The binder covered a surface of the competence protein ComK from Fervidibacillus made up of the extended N-terminal segment, the exposed edge of a β-strand and the loops nearby. All structures and binding outcomes here were computed, and none rests on a measured affinity.

Target sequence: MKDTILPLLENQLIITEFTYAIQPVFEGEYQSIIYSEHGLFYSQKKPLTLIKDACDASFSTFEERRRMIIREFRYNFRVPIPVSLEHDIFAFPTEAIQSPFCEWYFVNNIVNIIPAKGGSKVIFLNGSSVTTSIPVHLLIKQLERASRCMTALKNYRKMMKFLEEKKNS

Starting 64-residue minibinder: MRLRLVGDFTDDEVADIAELLALFLANAPRARLPDTRRRWRRHARRHRPPRPGLDGPAIRFIIE

Predicted complex (target, then binder):
Amino acid sequence: MKDTILPLLENQLIITEFTYAIQPVFEGEYQSIIYSEHGLFYSQKKPLTLIKDACDASFSTFEERRRMIIREFRYNFRVPIPVSLEHDIFAFPTEAIQSPFCEWYFVNNIVNIIPAKGGSKVIFLNGSSVTTSIPVHLLIKQLERASRCMTALKNYRKMMKFLEEKKNS
Amino acid sequence: MRLRLVGDFTDDEVADIAELLALFLANAPRARLPDTRRRWRRHARRHRPPRPGLDGPAIRFIIE
Repeated sequence: MKDTILPLLENQLIITEFTYAIQPVFEGEYQSIIYSEHGLFYSQKKPLTLIKDACDASFSTFEERRRMIIREFRYNFRVPIPVSLEHDIFAFPTEAIQSPFCEWYFVNNIVNIIPAKGGSKVIFLNGSSVTTSIPVHLLIKQLERASRCMTALKNYRKMMKFLEEKKNS
Repeated sequence: MRLRLVGDFTDDEVADIAELLALFLANAPRARLPDTRRRWRRHARRHRPPRPGLDGPAIRFIIE
């Protein structure tokens, strides 16, 4: 068995519009599995660190985005995070973000959430799925909250563009 | 950052996977094209899932 090292350009992001979920692992040196349309990525970083790094790679930090969502939508727990509004990358946590068991799911790539023994099965755009111990009703609630945030933010952005164009006309 | 592609792949497969992955990580519009997705799926179908709780073939990477 022979692994191959692939070079990447500096500043390439692992979290993309094709990312499906991030689950913690407690096995050796790895802290996270990142599920995506394009395979499984094992990372030594914790799930929250991966989300923060993805946010902080652009002009506003994770904390700034989280604070904005809390302020605008009045959510105080399991707050959805717009990782990239431009690329439709929205993620929601399954519990307190400091919990070592917190998982992250990406709104735009989820097709369905169904019951499974001991929890739920999350089905993604490419037909793949992952299982989790998180109850179906909790995941559906979080998906609905995150979807509402995404729609509202995108519509607000459209409104601001419309008003800006009206001023310049 | 470096990615370690886990498993035995031919040099041609590695080259193709590297090209496709560069598109995906850059969030490039070409990554969404059906032909691009079909090329990726061919590589993925040659591998079984590494662990229970994942349904479907997958290519594994380690971030270093």

Changes refer to binder positions. Each variant was built from and compared with the parent, the best design up to that point.

## Variant 1

Val14Ala shortened a first-helix residue that lay against target Thr4. The variant was predicted to bind better and became the parent. Alanine still touched Thr4, while binder Met1 gained a backbone hydrogen bond with target Leu9. A smaller side chain may have let the target's N-terminal segment settle more closely.

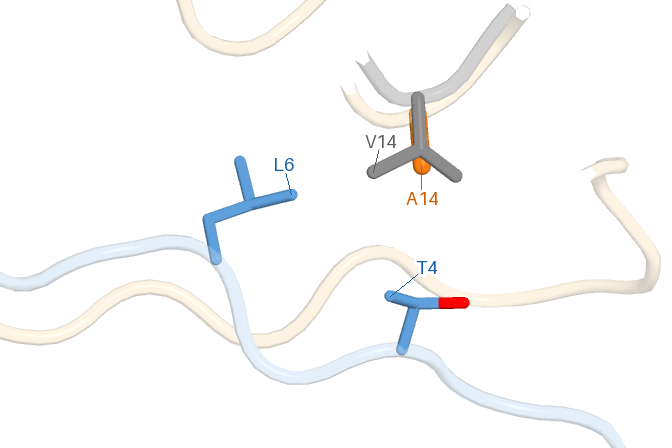
Val14Ala beside target Thr4 and Leu6, with the old side chain gray, the new one orange and target residues blue. In every panel, a dashed line is a polar contact in that particular model; the description keeps to bonds found in a majority of the models.

## Variant 2

Ala26Gly removed a loop methyl group that grazed target Asn11. It was predicted to be damaging. Glycine only brushed target Gln12, and binder Asn27 lost contact with target His87, possibly because the loop became more flexible.

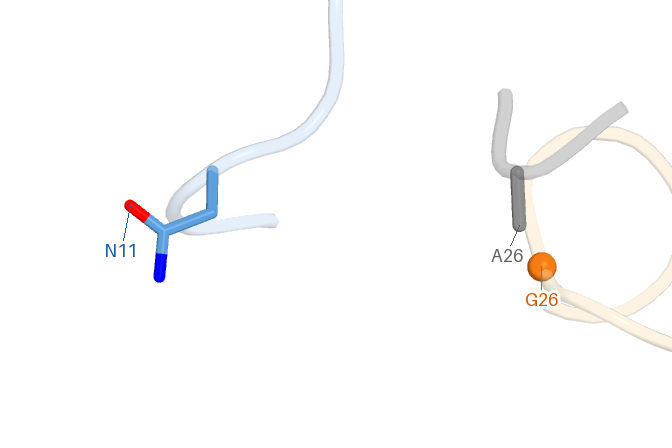
Ala26Gly near target Asn11.

## Variant 3

Leu3Trp enlarged a first-strand residue that touched target Leu9 and Phe41 and formed a backbone hydrogen bond with target Leu6. Predicted binding was far worse. No reliable bound arrangement emerged, suggesting that the indole was too large for this hydrophobic site.

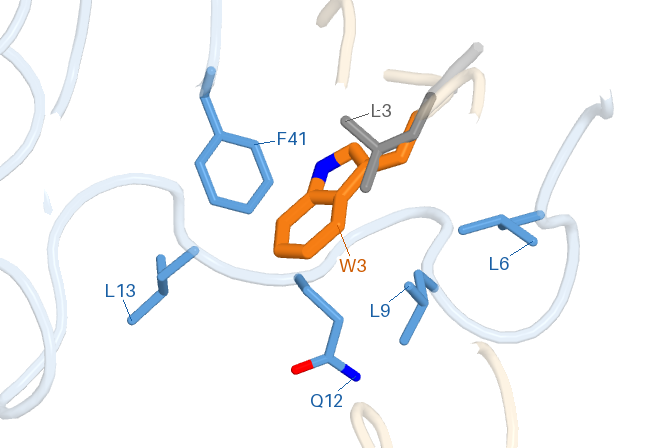
Leu3Trp among target Leu6, Leu9 and Phe41.

## Variant 4

Ala26Ser/Leu54Tyr/Arg60Ala altered two loops and the second strand. Ala26 had grazed target Asn11, Leu54 had rested on target Tyr35 and Leu40, and Arg60 on target Leu40 and Tyr42. The combination was predicted to be advantageous, and all three changes were carried forward.

Ser26 made a backbone hydrogen bond to target Gln12, Tyr54 kept leucine's partners, and Ala60 retained only faint contact. Binder Leu25 also gained a backbone hydrogen bond with target Leu13. This variant alone could not apportion the credit.

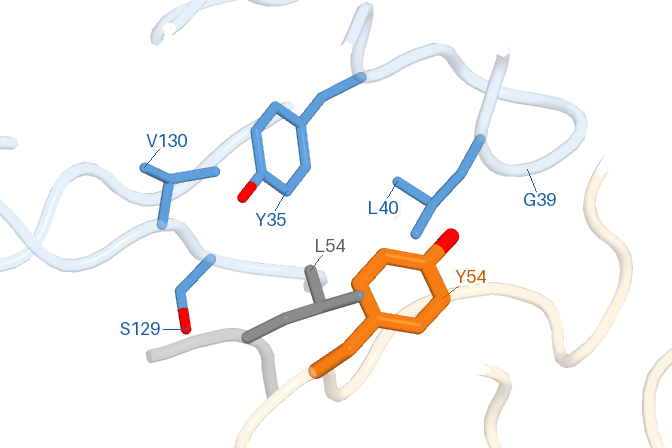
Leu54Tyr beside target Tyr35 and Leu40.

## Variant 5

Leu5Pro replaced a first-strand residue that touched target Leu6 and paired with the backbone of target Thr4. The variant was predicted to bind far worse. Proline contacted both residues but lost the hydrogen bond. Lacking an amide hydrogen, it probably disrupted the strand pairing.

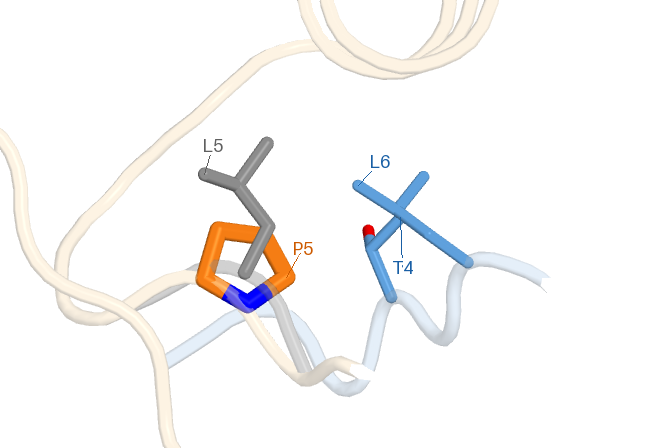
Leu5Pro with target Thr4 and Leu6.

## Variant 6

Leu25Trp enlarged a first-helix residue that contacted target Gln12 and Phe41 and bonded to the backbone of target Leu13. It was predicted to be tolerated, with no clear gain, and the parent was kept. Tryptophan additionally reached target Leu9 and Phe18 and hydrogen-bonded to target His38. Loss of the Leu13 bond, and of one from binder Trp40 to His38, may have offset these additions.

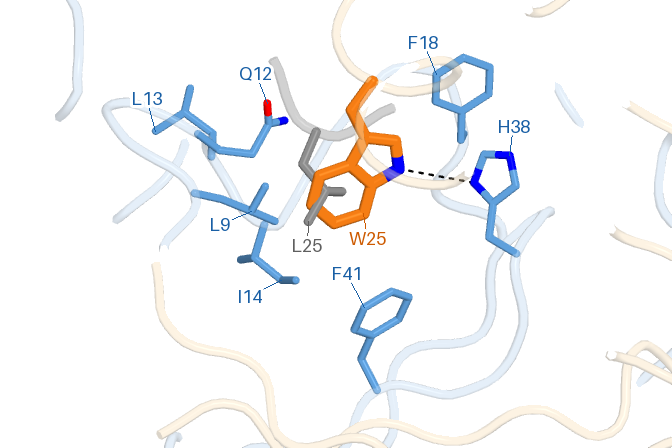
Leu25Trp among target Leu9, Gln12, Phe18, His38 and Phe41.

## Variant 7

Leu5Asn put a polar group where leucine had touched target Leu6 and paired with target Thr4. The prediction was for worse binding. Asparagine kept the pairing and added a hydrogen bond to the Thr4 backbone, but this apparently did not compensate for losing the nonpolar contact with Leu6.

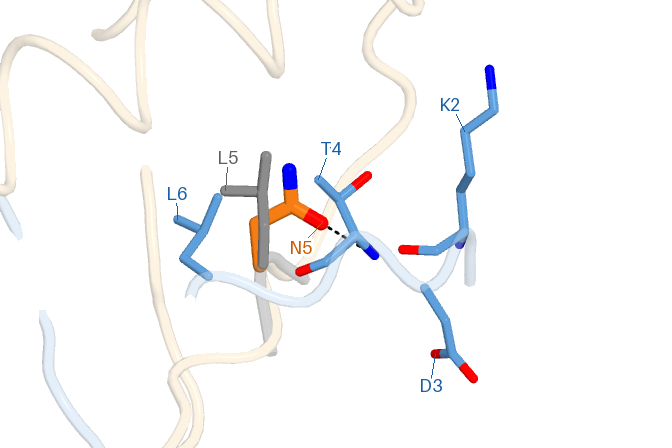
Leu5Asn near target Thr4 and Leu6.

## Variant 8

Leu5Lys/Ser26Thr/Asp55Glu changed the strand residue beside target Thr4 and Leu6, the loop residue bonded to target Gln12, and another loop residue contacting target Ser128 and Ser129. Together they were predicted to be severely damaging.

Lys5 kept its backbone pairing but left Leu6, and Thr26 had no stable partner. Glu55 bonded to the Ser129 backbone and formed a salt bridge with target Lys121. The losses at positions 5 and 26 were plausible causes, though neither was isolated.

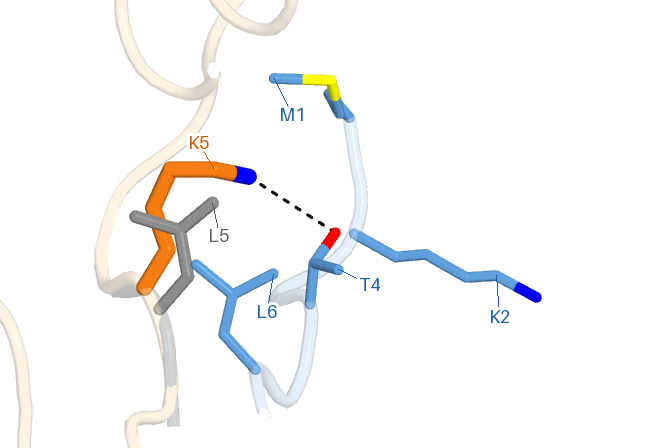
Leu5Lys near target Thr4 and Leu6.

## Variant 9

Phe61Ala removed a second-strand ring that lay against target Leu6 and Phe41. This variant was predicted to bind worse. Backbone bonds to target Leu40 and Tyr42 survived, as did contact with Phe41, but Leu6 was out of reach. The ring probably helped fill the space between the two target segments.

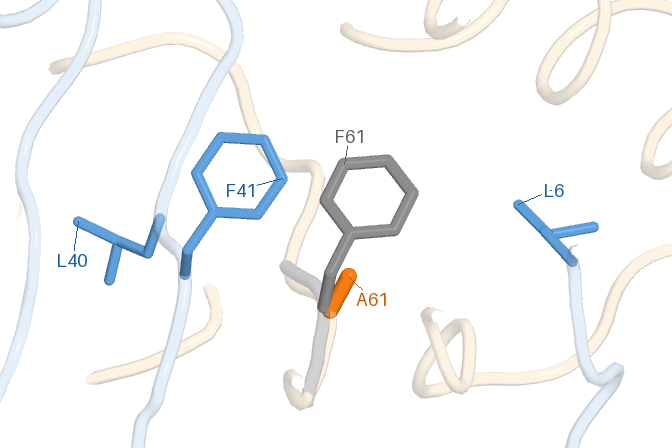
Phe61Ala with target Leu6, Leu40 and Phe41.

## Variant 10

Val6His replaced a loop residue resting on target Asp3. The change was predicted to be damaging. Histidine added a hydrogen bond to Asp3, but binder Met1, Leu25 and Trp40 each lost one to the target backbone. The local contacts did not explain those losses.

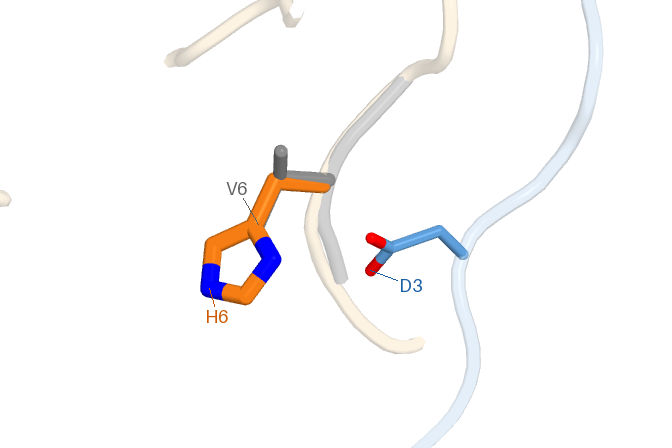
Val6His beside target Asp3.

## Variant 11

Arg4Tyr/Arg30Lys/Ile62Ala replaced two arginines and an isoleucine. First-strand Arg4 had touched target Ile5 and formed a salt bridge with target Asp3, loop Arg30 had formed one with target Glu17, and second-strand Ile62 had touched target Tyr30. Binding was predicted to be worse.

Tyr4 retained only Ile5, Lys30 made no lasting contact despite its charge, and Ala62 still touched Tyr30. Losing both salt bridges was a likely, though unseparated, cause.

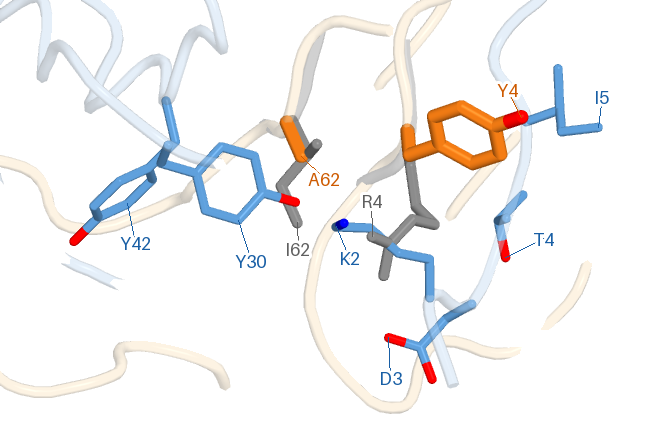
Arg4Tyr/Ile62Ala with target Asp3, Ile5 and Tyr30.

## Variant 12

Leu3Asp introduced a charge at the strand position that touched target Phe41 and paired with target Leu6. It was predicted to be highly damaging. Aspartate kept the pairing but left Phe41, lying against target Leu6 and Leu9, where burying a carboxylate was probably costly. Together with the tryptophan result, this suggested a need for a medium-sized hydrophobic residue.

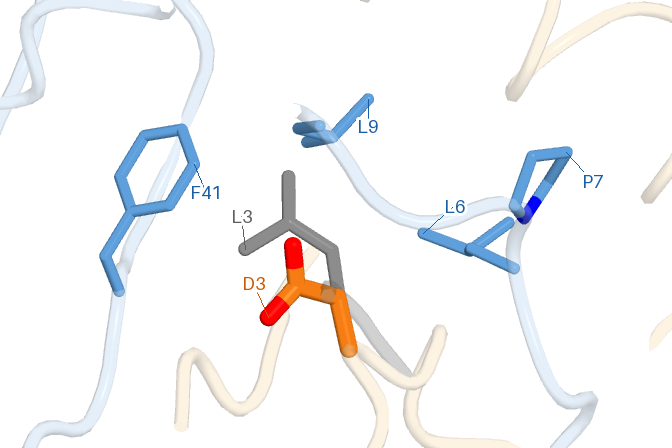
Leu3Asp among target Leu6, Leu9 and Phe41.

## Variant 13

Ala14His placed a ring at the helix position facing target Thr4. The variant was predicted to bind much worse. Histidine contacted target Lys2 instead, and binder Met1 lost its contacts with target Leu9, Gln12 and Ile14. Since alanine had also outperformed valine, space here appeared limited.

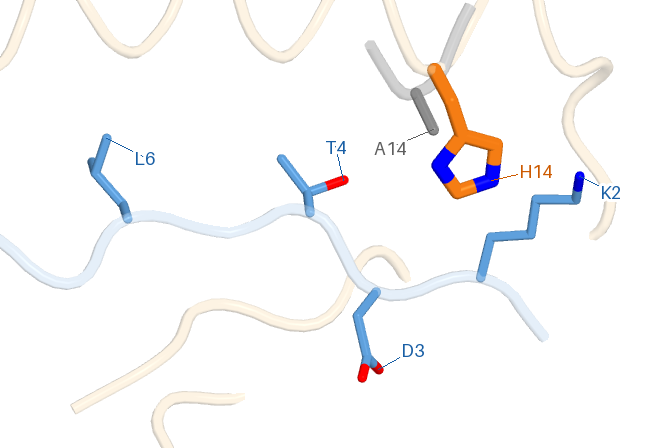
Ala14His near target Lys2 and Thr4.

## Variant 14

Leu25Ala trimmed the helix residue contacting target Gln12, Leu13 and Phe41. Predicted binding was essentially unchanged, and the parent remained. Alanine only skimmed Gln12, while binder Ala28 gained contacts with target Glu17 and Phe18. With both alanine and tryptophan tolerated, side-chain size seemed to matter little here.

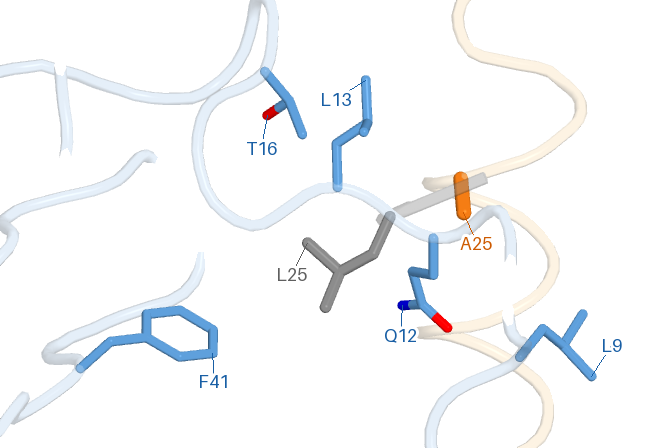
Leu25Ala near target Gln12, Leu13 and Phe41.

## Variant 15

Val6His/Ser26His/Pro57Tyr changed three loop residues that had contacted target Asp3, Gln12 and His38, respectively. The set was predicted to bind far worse. His6 hydrogen-bonded to Asp3 and touched target Met1, but neither His26 nor Tyr57 found a stable partner. Val6His alone had been less damaging, so one or both of the other changes probably added to the loss.

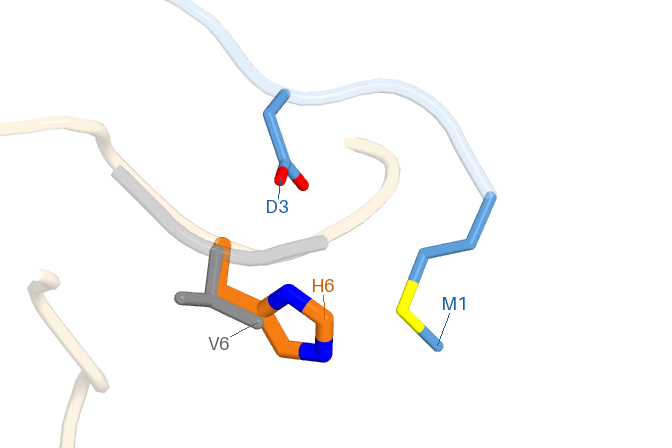
Val6His with target Met1 and Asp3.

## Variant 16

Tyr54Leu restored the original loop residue where tyrosine had rested on target Tyr35 and Leu40. The reversal was predicted to be damaging. Leucine touched the same pair, but binder Arg51 lost contact with Leu40. This isolated a benefit of Tyr54, whose broad ring may have covered the patch better or steadied the loop.

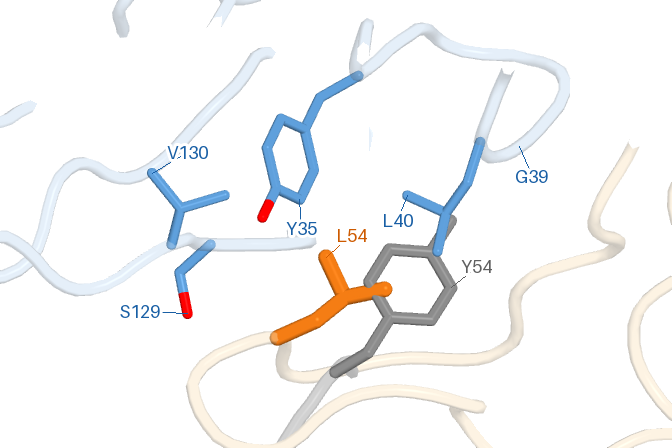
Tyr54Leu beside target Tyr35 and Leu40.

## Variant 17

Ala18Val/Phe24Thr/Ala31Phe altered two first-helix residues and a loop. Ala18 had touched target Leu6 and Pro7, Phe24 had touched target Phe18 and His38, and Ala31 had grazed target Phe18. Much worse binding was predicted.

Val18 lost Pro7, Thr24 kept its partners and hydrogen-bonded to His38, and Phe31 reached target Phe18, Glu37 and His38. Crowding at position 18 or loss of the Phe24 ring might have outweighed the new contacts, but neither was tested alone.

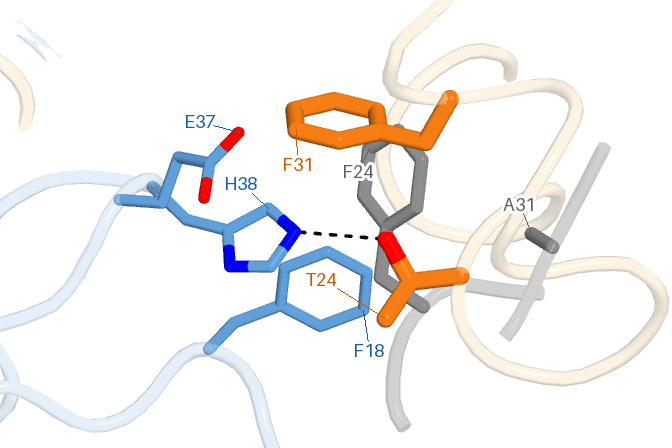
Phe24Thr/Ala31Phe with target Phe18, Glu37 and His38.

## Variant 18

Leu5Phe/Phe24Leu/Ile59Leu exchanged three hydrophobic residues. Leu5 had contacted target Thr4 and Leu6, Phe24 target Phe18 and His38, and second-strand Ile59 the backbone of target Leu40. The combination was predicted to be strongly damaging.

Phe5 and Leu59 kept their partners, whereas Leu24 lost Phe18. Binder Met1 and Gly7 also lost hydrogen bonds. Side-chain shape apparently mattered as well as hydrophobicity, though no single change could be blamed.

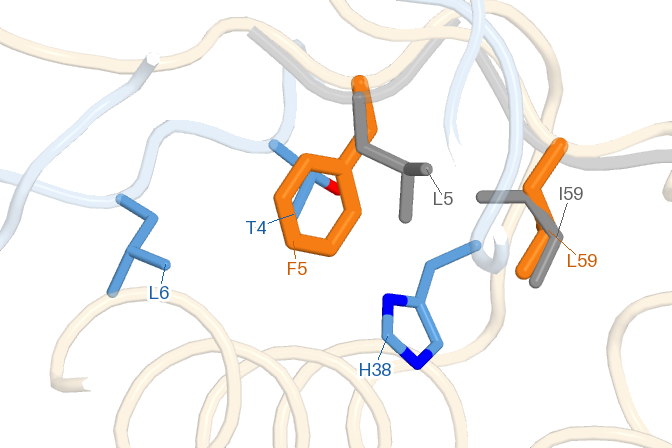
Leu5Phe/Ile59Leu with target Thr4, Leu6 and His38.

## What the predictions favored

The best design was variant 4, carrying Val14Ala/Ala26Ser/Leu54Tyr/Arg60Ala. It was predicted to bind far better than the starting design, with a confidently modelled interface.

Final sequence: MRLRLVGDFTDDEAADIAELLALFLSNAPRARLPDTRRRWRRHARRHRPPRPGYDGPAIAFIIE

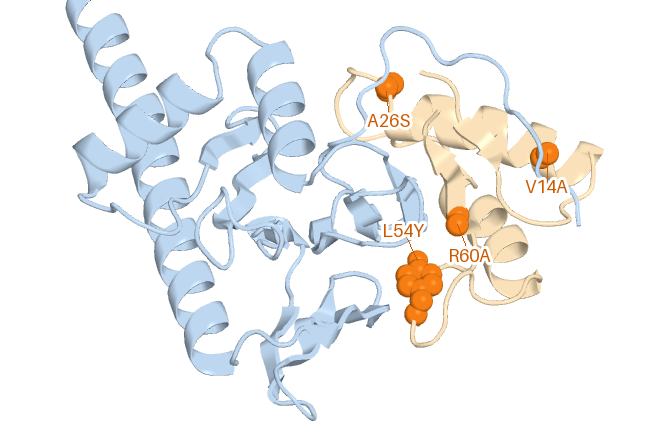
The final complex, with the target pale blue, the binder pale orange and side chains differing from the start as orange spheres.

The modelled interface rested on two backbone pairings: binder Leu3 and Leu5 with target Leu6 and Thr4, and binder Ile59, Phe61 and Ile63 with target Leu40 and Tyr42. Binder Met1 extended the first by bonding to target Leu9, a link missing from most variants predicted to bind worse.

The predictions favored leucine at binder positions 3 and 5 and phenylalanine at 61, against target Leu6 and Phe41. They also favored a small residue at 14, facing target Thr4, valine over histidine at 6, and tyrosine over leucine at 54, on target Tyr35 and Leu40. Position 25 was permissive. Support for Ser26, Phe24 and the salt bridges of Arg4 and Arg30 came only from combined changes.

The predictions argued against proline or asparagine at 5, bulk at 3 or 14, a negative charge at 3 and glycine at 26. An extra hydrogen bond did not improve predicted binding when it came at the expense of hydrophobic packing or backbone pairing.